The target is the putative Se/S carrier protein-like domain-containing protein from Eubacteriales.

Target sequence: MIYLSFYTTTHSMQGEAEAKKRGVNAALCPTPRRIGGSCSLSLRFDGPDAESAGRAFFDSMTVPCTLYRMEGEEPERLAHRDA

Starting minibinder sequence: PLSPEEKRRILEKFATLASVYAAAALEAGDPGFSEETAYIRESFRRALEEMLEDYLGMPHEEAERRLDAVFAGAESNIGEMIRRAYRFLLRLLQ

All structures and binding outcomes here are computed, and none has been measured.

In round 1, tyrosine 39 to asparagine in the binder is predicted to weaken binding. From the second helix, binder Tyr39 hydrogen-bonds to the backbone of target Thr31 and rests against Pro32 and Arg33. Asparagine keeps only the Arg33 contact, probably because it is too short to span this loop, and several other interactions lapse. The starting design remains the incumbent.

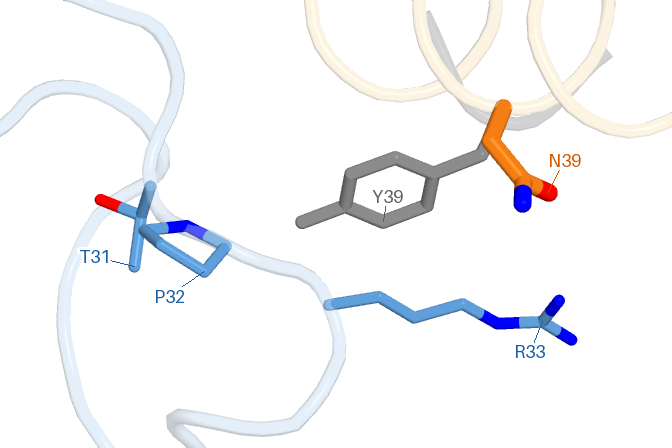
Tyrosine 39 to asparagine beside target Thr31, Pro32 and Arg33, with the old side chain gray, the new one orange and target residues blue. Here and below, any dashes link polar atoms that lie close in one sampled model; a bond that most other predictions lack is treated as absent in the text.

Round 2 assesses alanine 47 to glutamine with tyrosine 55 to histidine; the binder is predicted to underperform the incumbent. Binder Gln47 hydrogen-bonds to target Thr9 and Ser40, where alanine made a backbone hydrogen bond to Ser40. However, binder His55 loses the tyrosine's packing against target Thr10, and hydrophobic contacts with target Pro30 and Leu41 are lost elsewhere. Either substitution could be responsible, and neither is kept.

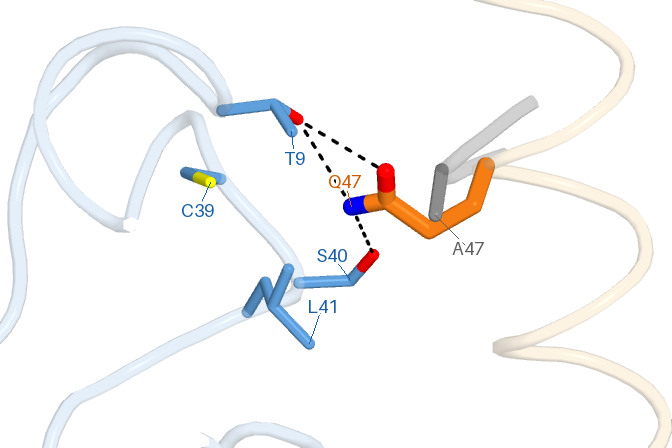
Alanine 47 to glutamine, with target Thr9, Cys39, Ser40 and Leu41.

In round 3, the computed verdict on serine 19 to arginine is greatly improved binding. Binder Ser19, in the first helix, has no stable partner, whereas the long, positive arginine forms a salt bridge with target Glu16. Binder Thr16 and Leu17 also settle against target Met13, and binder Glu27 pairs with target Arg44. These gains apparently outweigh losses at target Pro30 and Ser40, and the variant becomes the incumbent.

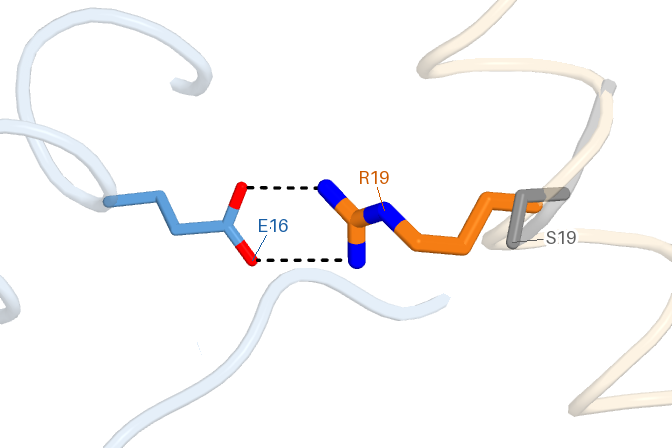
Serine 19 to arginine, with target Glu16.

In round 4, glutamate 50 to leucine is expected to weaken binding. Binder Glu50, in the second helix, lies against target Cys39 and hydrogen-bonds to Thr9 and to the side chain and backbone of Ser40. Leucine cannot make these bonds and only grazes target Ser38, suggesting that this loop needs a polar partner. Glutamate stays.

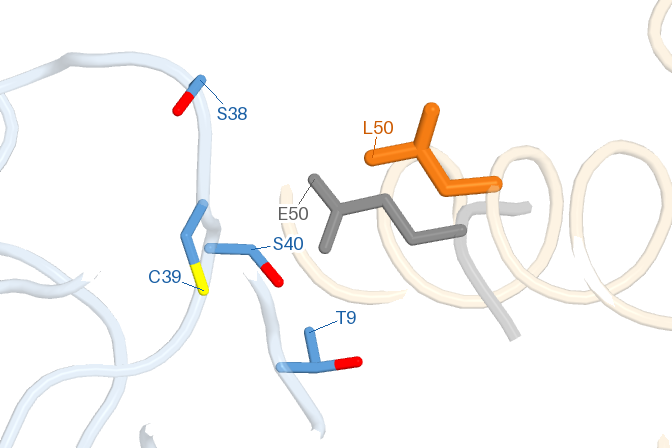
Glutamate 50 to leucine, with target Thr9, Ser38, Cys39 and Ser40.

Round 5 tests lysine 13 to arginine with tyrosine 55 to arginine; the modelled binder performs like the incumbent. Binder Arg13 preserves the packing against target Met13 and adds a hydrogen bond to Thr10, while binder Arg55 gives up the tyrosine's bond to that same threonine. The changes may offset each other, and neither is adopted.

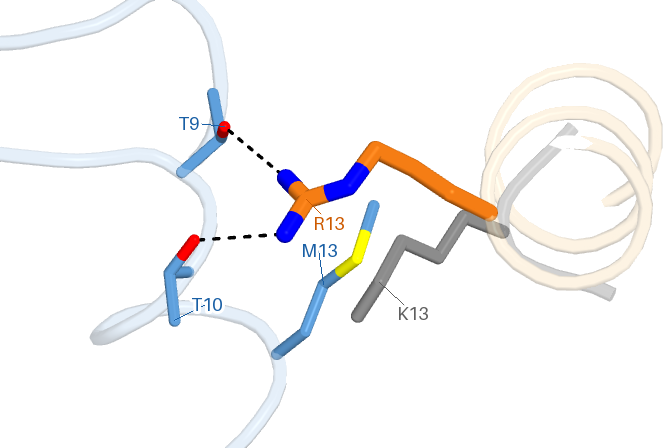
Lysine 13 to arginine, with target Thr9, Thr10 and Met13.

For round 6, the predicted verdict on tyrosine 21 to phenylalanine with tyrosine 55 to threonine is improved binding. Binder Phe21 keeps the ring against target Pro30 and Leu41 but lacks the hydroxyl that bonded to the Ser40 backbone. Binder Thr55 merely brushes target Thr10, and the salt bridge to target Arg44 disappears. These losses do not explain the gain, which cannot be assigned to either substitution. Both are carried forward.

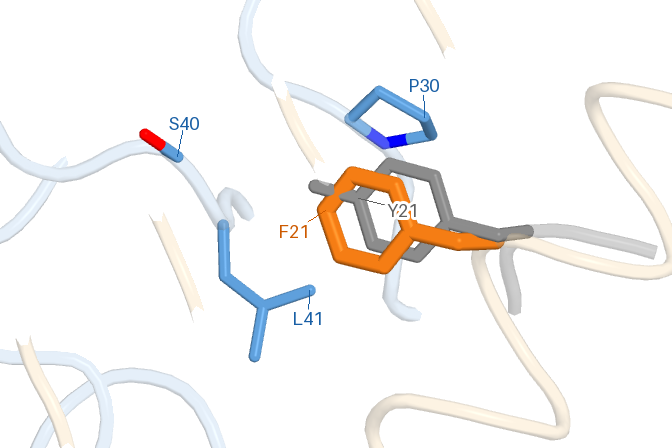
Tyrosine 21 to phenylalanine, with target Pro30, Ser40 and Leu41.

In round 7, arginine 46 to glutamine leaves predicted binding about as it is. Either binder side chain makes only glancing contact with target Ser40, so the positive charge seems to contribute little. The incumbent stands.

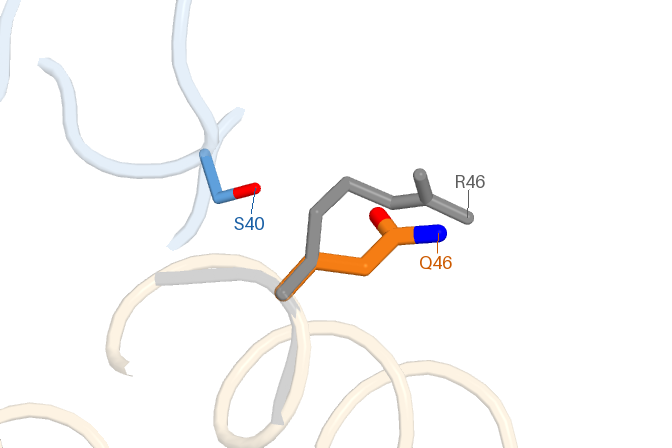
Arginine 46 to glutamine, with target Ser40.

Round 8 examines phenylalanine 21 to tyrosine with isoleucine 40 to serine; the binder is expected to fall short of the incumbent. Binder Tyr21 regains its hydrogen bond to the target Ser40 backbone and still packs with Pro30 and Leu41. Binder position 40 has no persistent target contact in either form. The hydroxyl may be costly to bury, or serine may support the binder's fold less well, but the pair cannot distinguish these possibilities. Both are dropped.

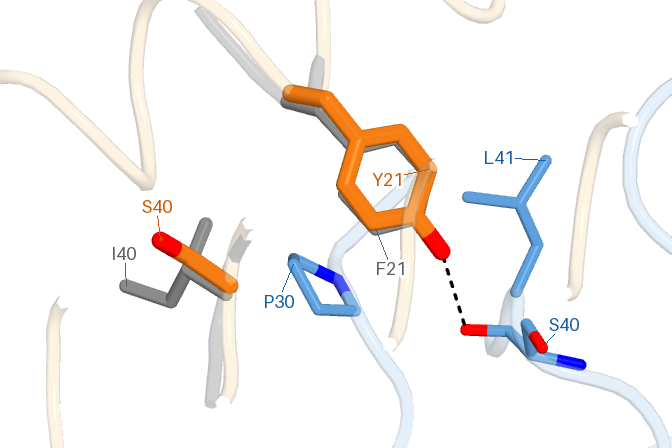
Phenylalanine 21 to tyrosine and isoleucine 40 to serine, with target Pro30, Ser40 and Leu41.

In round 9, the computed verdict on arginine 19 to serine with aspartate 54 to glutamate is essentially unchanged binding. Binder Ser19 forfeits the salt bridge to target Glu16. Meanwhile binder Glu54, one methylene longer than an aspartate that scarcely reached target Thr8, packs against Thr8 and Thr9 and hydrogen-bonds to the backbones and side chains of Thr9 and Thr10. This network plausibly compensates for the lost bridge. The incumbent is retained.

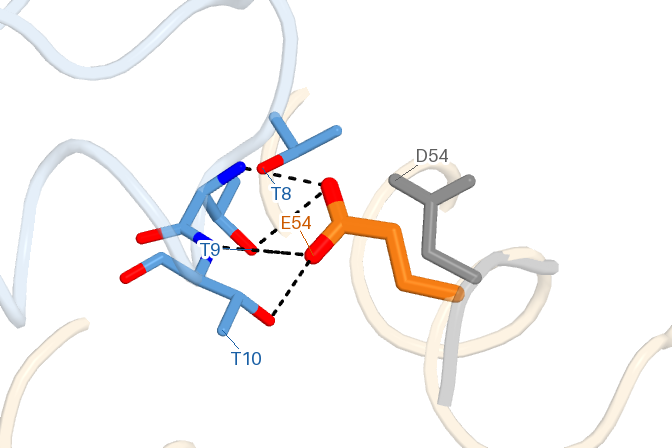
Aspartate 54 to glutamate, with target Thr8, Thr9 and Thr10.

In round 10, arginine 46 to lysine is predicted to make little difference to binding. Like arginine and glutamine, lysine at this binder position only skims target Ser40, consistent with a peripheral role. Arginine stays.

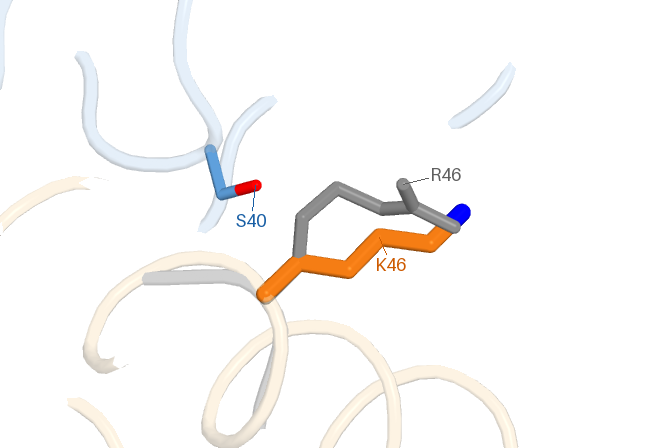
Arginine 46 to lysine, with target Ser40.

Round 11 assesses arginine 19 to asparagine; the modelled binder underperforms the incumbent. Short and neutral, binder Asn19 loses the salt bridge to target Glu16 and finds no replacement. As a lone substitution, it supports the inference that arginine's reach and charge matter here, and it is discarded.

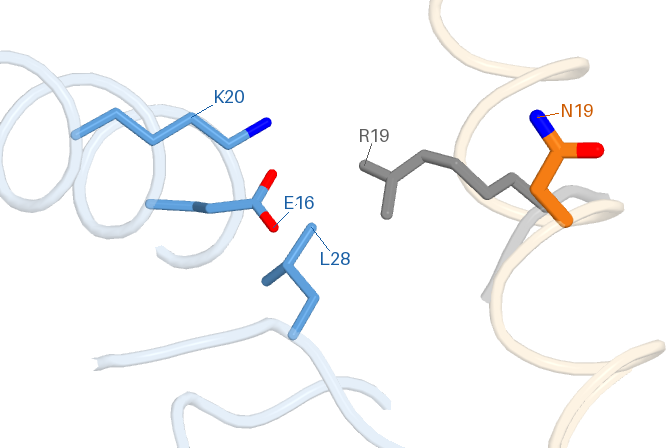
Arginine 19 to asparagine, with target Glu16, Lys20 and Leu28.

For round 12, the predicted verdict on threonine 16 to tryptophan with leucine 17 to glutamate is sharply reduced binding. Both binder positions still contact target Met13, and binder Glu17 adds a hydrogen bond to target Thr9 and a contact with Leu41. That places a charge against nonpolar side chains, while the bulky tryptophan may shift the first helix. Binder Arg19 also loses its bridge to target Glu16. The separate effects are unresolved, and neither substitution is kept.

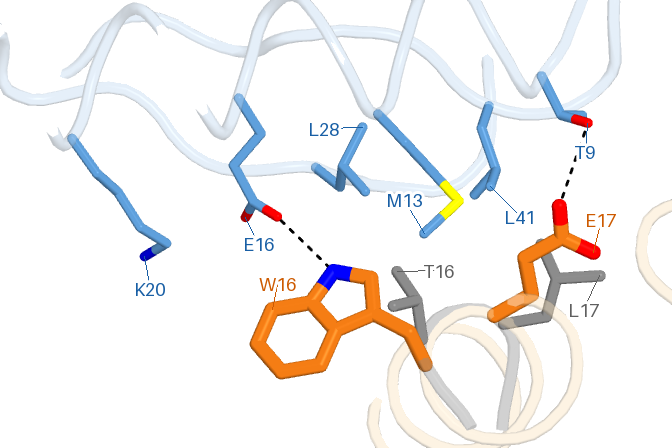
Threonine 16 to tryptophan and leucine 17 to glutamate, with target Thr9, Met13, Glu16, Lys20, Leu28 and Leu41.

In round 13, alanine 47 to aspartate is expected to weaken binding greatly. Binder Ala47 lightly contacts target Thr9 and Ser40; aspartate presses against the former and hydrogen-bonds to the latter. However, binder Glu50 loses its hold on target Cys39 and the Ser40 backbone, and binder Tyr39 loses a bond to the target Arg33 backbone. A larger, charged residue probably crowds the site and repels Glu50, one helical turn away. Alanine stays.

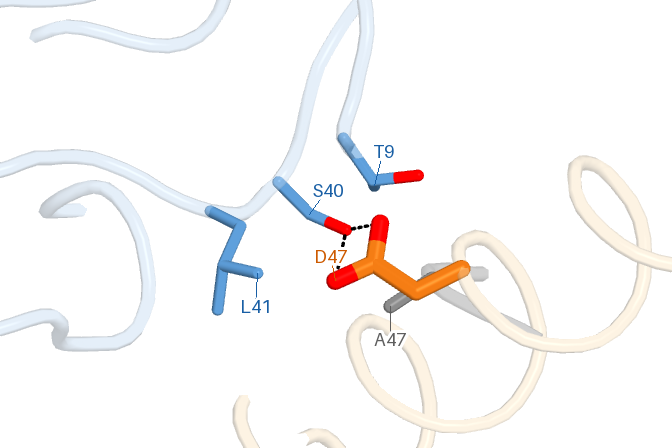
Alanine 47 to aspartate, with target Thr9, Ser40 and Leu41.

Round 14 tests glutamate 49 to isoleucine with aspartate 54 to glutamate; the binder is predicted to outperform the incumbent. Binder Glu54 again packs and hydrogen-bonds along target Thr8 to Thr10, now with binder Arg19 present. Binder position 49 has no lasting target contact before or after. The contacts point toward Glu54, although an indirect contribution from isoleucine cannot be excluded. Both enter the incumbent.

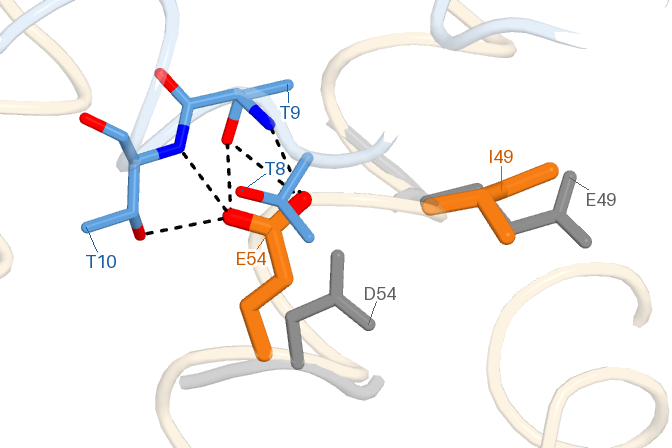
Aspartate 54 to glutamate and glutamate 49 to isoleucine, with target Thr8, Thr9 and Thr10.

In round 15, the computed verdict on alanine 47 to aspartate, applied to the new incumbent, is greatly reduced binding. Binder Asp47 once more bonds to target Ser40, while binder Glu50 leaves target Cys39 and the Ser40 backbone and bonds to Thr9. The bond from binder Tyr39 to the target Arg33 backbone is again lost. The added hydrogen bonds apparently cannot repay this disruption, and the substitution is rejected.

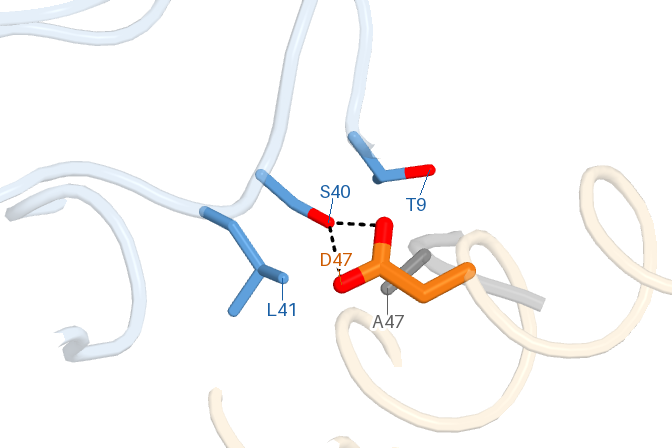
Alanine 47 to aspartate, with target Thr9, Ser40 and Leu41.

In round 16, leucine 17 to phenylalanine with glutamate 50 to tyrosine is predicted to weaken binding. Binder Phe17 keeps target Leu41 but trades Met13 for Thr9. Binder Tyr50 lies against target Thr8, abandoning Cys39 and Ser40, and binder Glu54 loses its Thr8 packing and Thr9 hydrogen bonds. The rings may displace these polar interactions, though neither is tested alone. The incumbent stands.

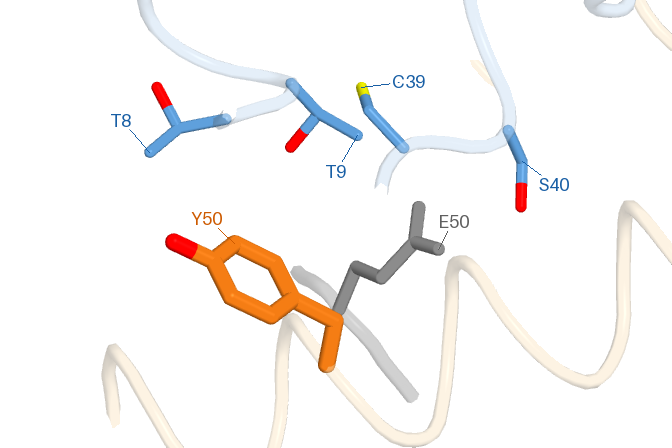
Glutamate 50 to tyrosine, with target Thr8, Thr9, Cys39 and Ser40.

Round 17 examines glutamate 54 to glutamine; the modelled binder trails the incumbent. Despite its similar length, binder Gln54 retains only the packing against target Thr8, losing every hydrogen bond to Thr9 and Thr10. Binder Glu50 also stops bonding to target Ser40. The threonines begin a helix, where exposed backbone NH groups and the helix dipole generally suit a carboxylate, so charge appears to matter as well as reach. Glutamate stays.

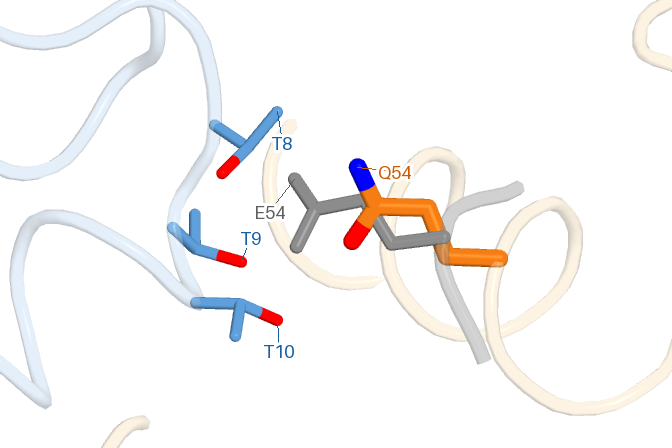
Glutamate 54 to glutamine, with target Thr8, Thr9 and Thr10.

The best design overall comes from round 14. It differs from the start at binder Arg19, Phe21, Ile49, Glu54 and Thr55, and is predicted to bind far better, with a confidently modelled interface.

Final sequence: PLSPEEKRRILEKFATLARVFAAAALEAGDPGFSEETAYIRESFRRALIEMLEETLGMPHEEAERRLDAVFAGAESNIGEMIRRAYRFLLRLLQ

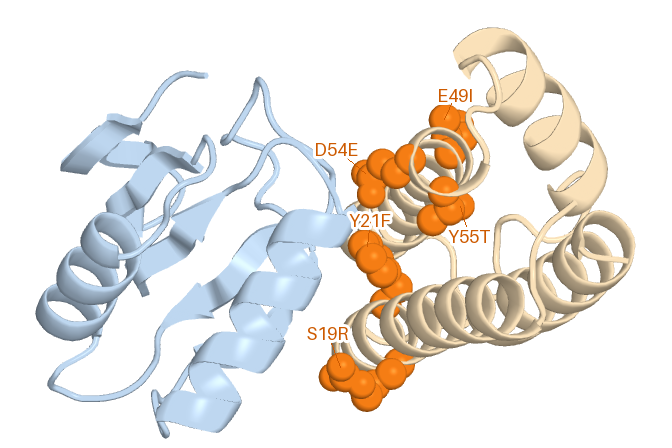
The final complex, with the target pale blue, the binder pale orange and side chains that differ from the start as orange spheres.

The predictions favor a nonpolar center held by well-placed polar contacts. In the binder's first helix, Leu17, Val20, Phe21 and Ala24 cover target Met13, Leu28 to Pro30 and Leu41, and Lys13 and Thr16 add packing on target Met13. Binder position 19 favors a long, positive side chain for target Glu16, despite the like charge of target Lys20 nearby.

In the second helix, the models favor glutamate at binder position 50 for the target Cys39–Ser40 loop and at 54 for Thr8 to Thr10, with a small alanine at 47. Binder Tyr39 spans target Thr31 to Arg33, where binder Glu35 adds a salt bridge. Binder position 46 tolerates arginine, lysine or glutamine.

The predictions disfavor aspartate at binder position 47, leucine at 50, glutamine at 54 and asparagine at 19 or 39. They also caution against bulk or charge at 16 and 17, though that evidence comes only from paired substitutions. A new hydrogen bond appears to be a poor trade when it disturbs established contacts.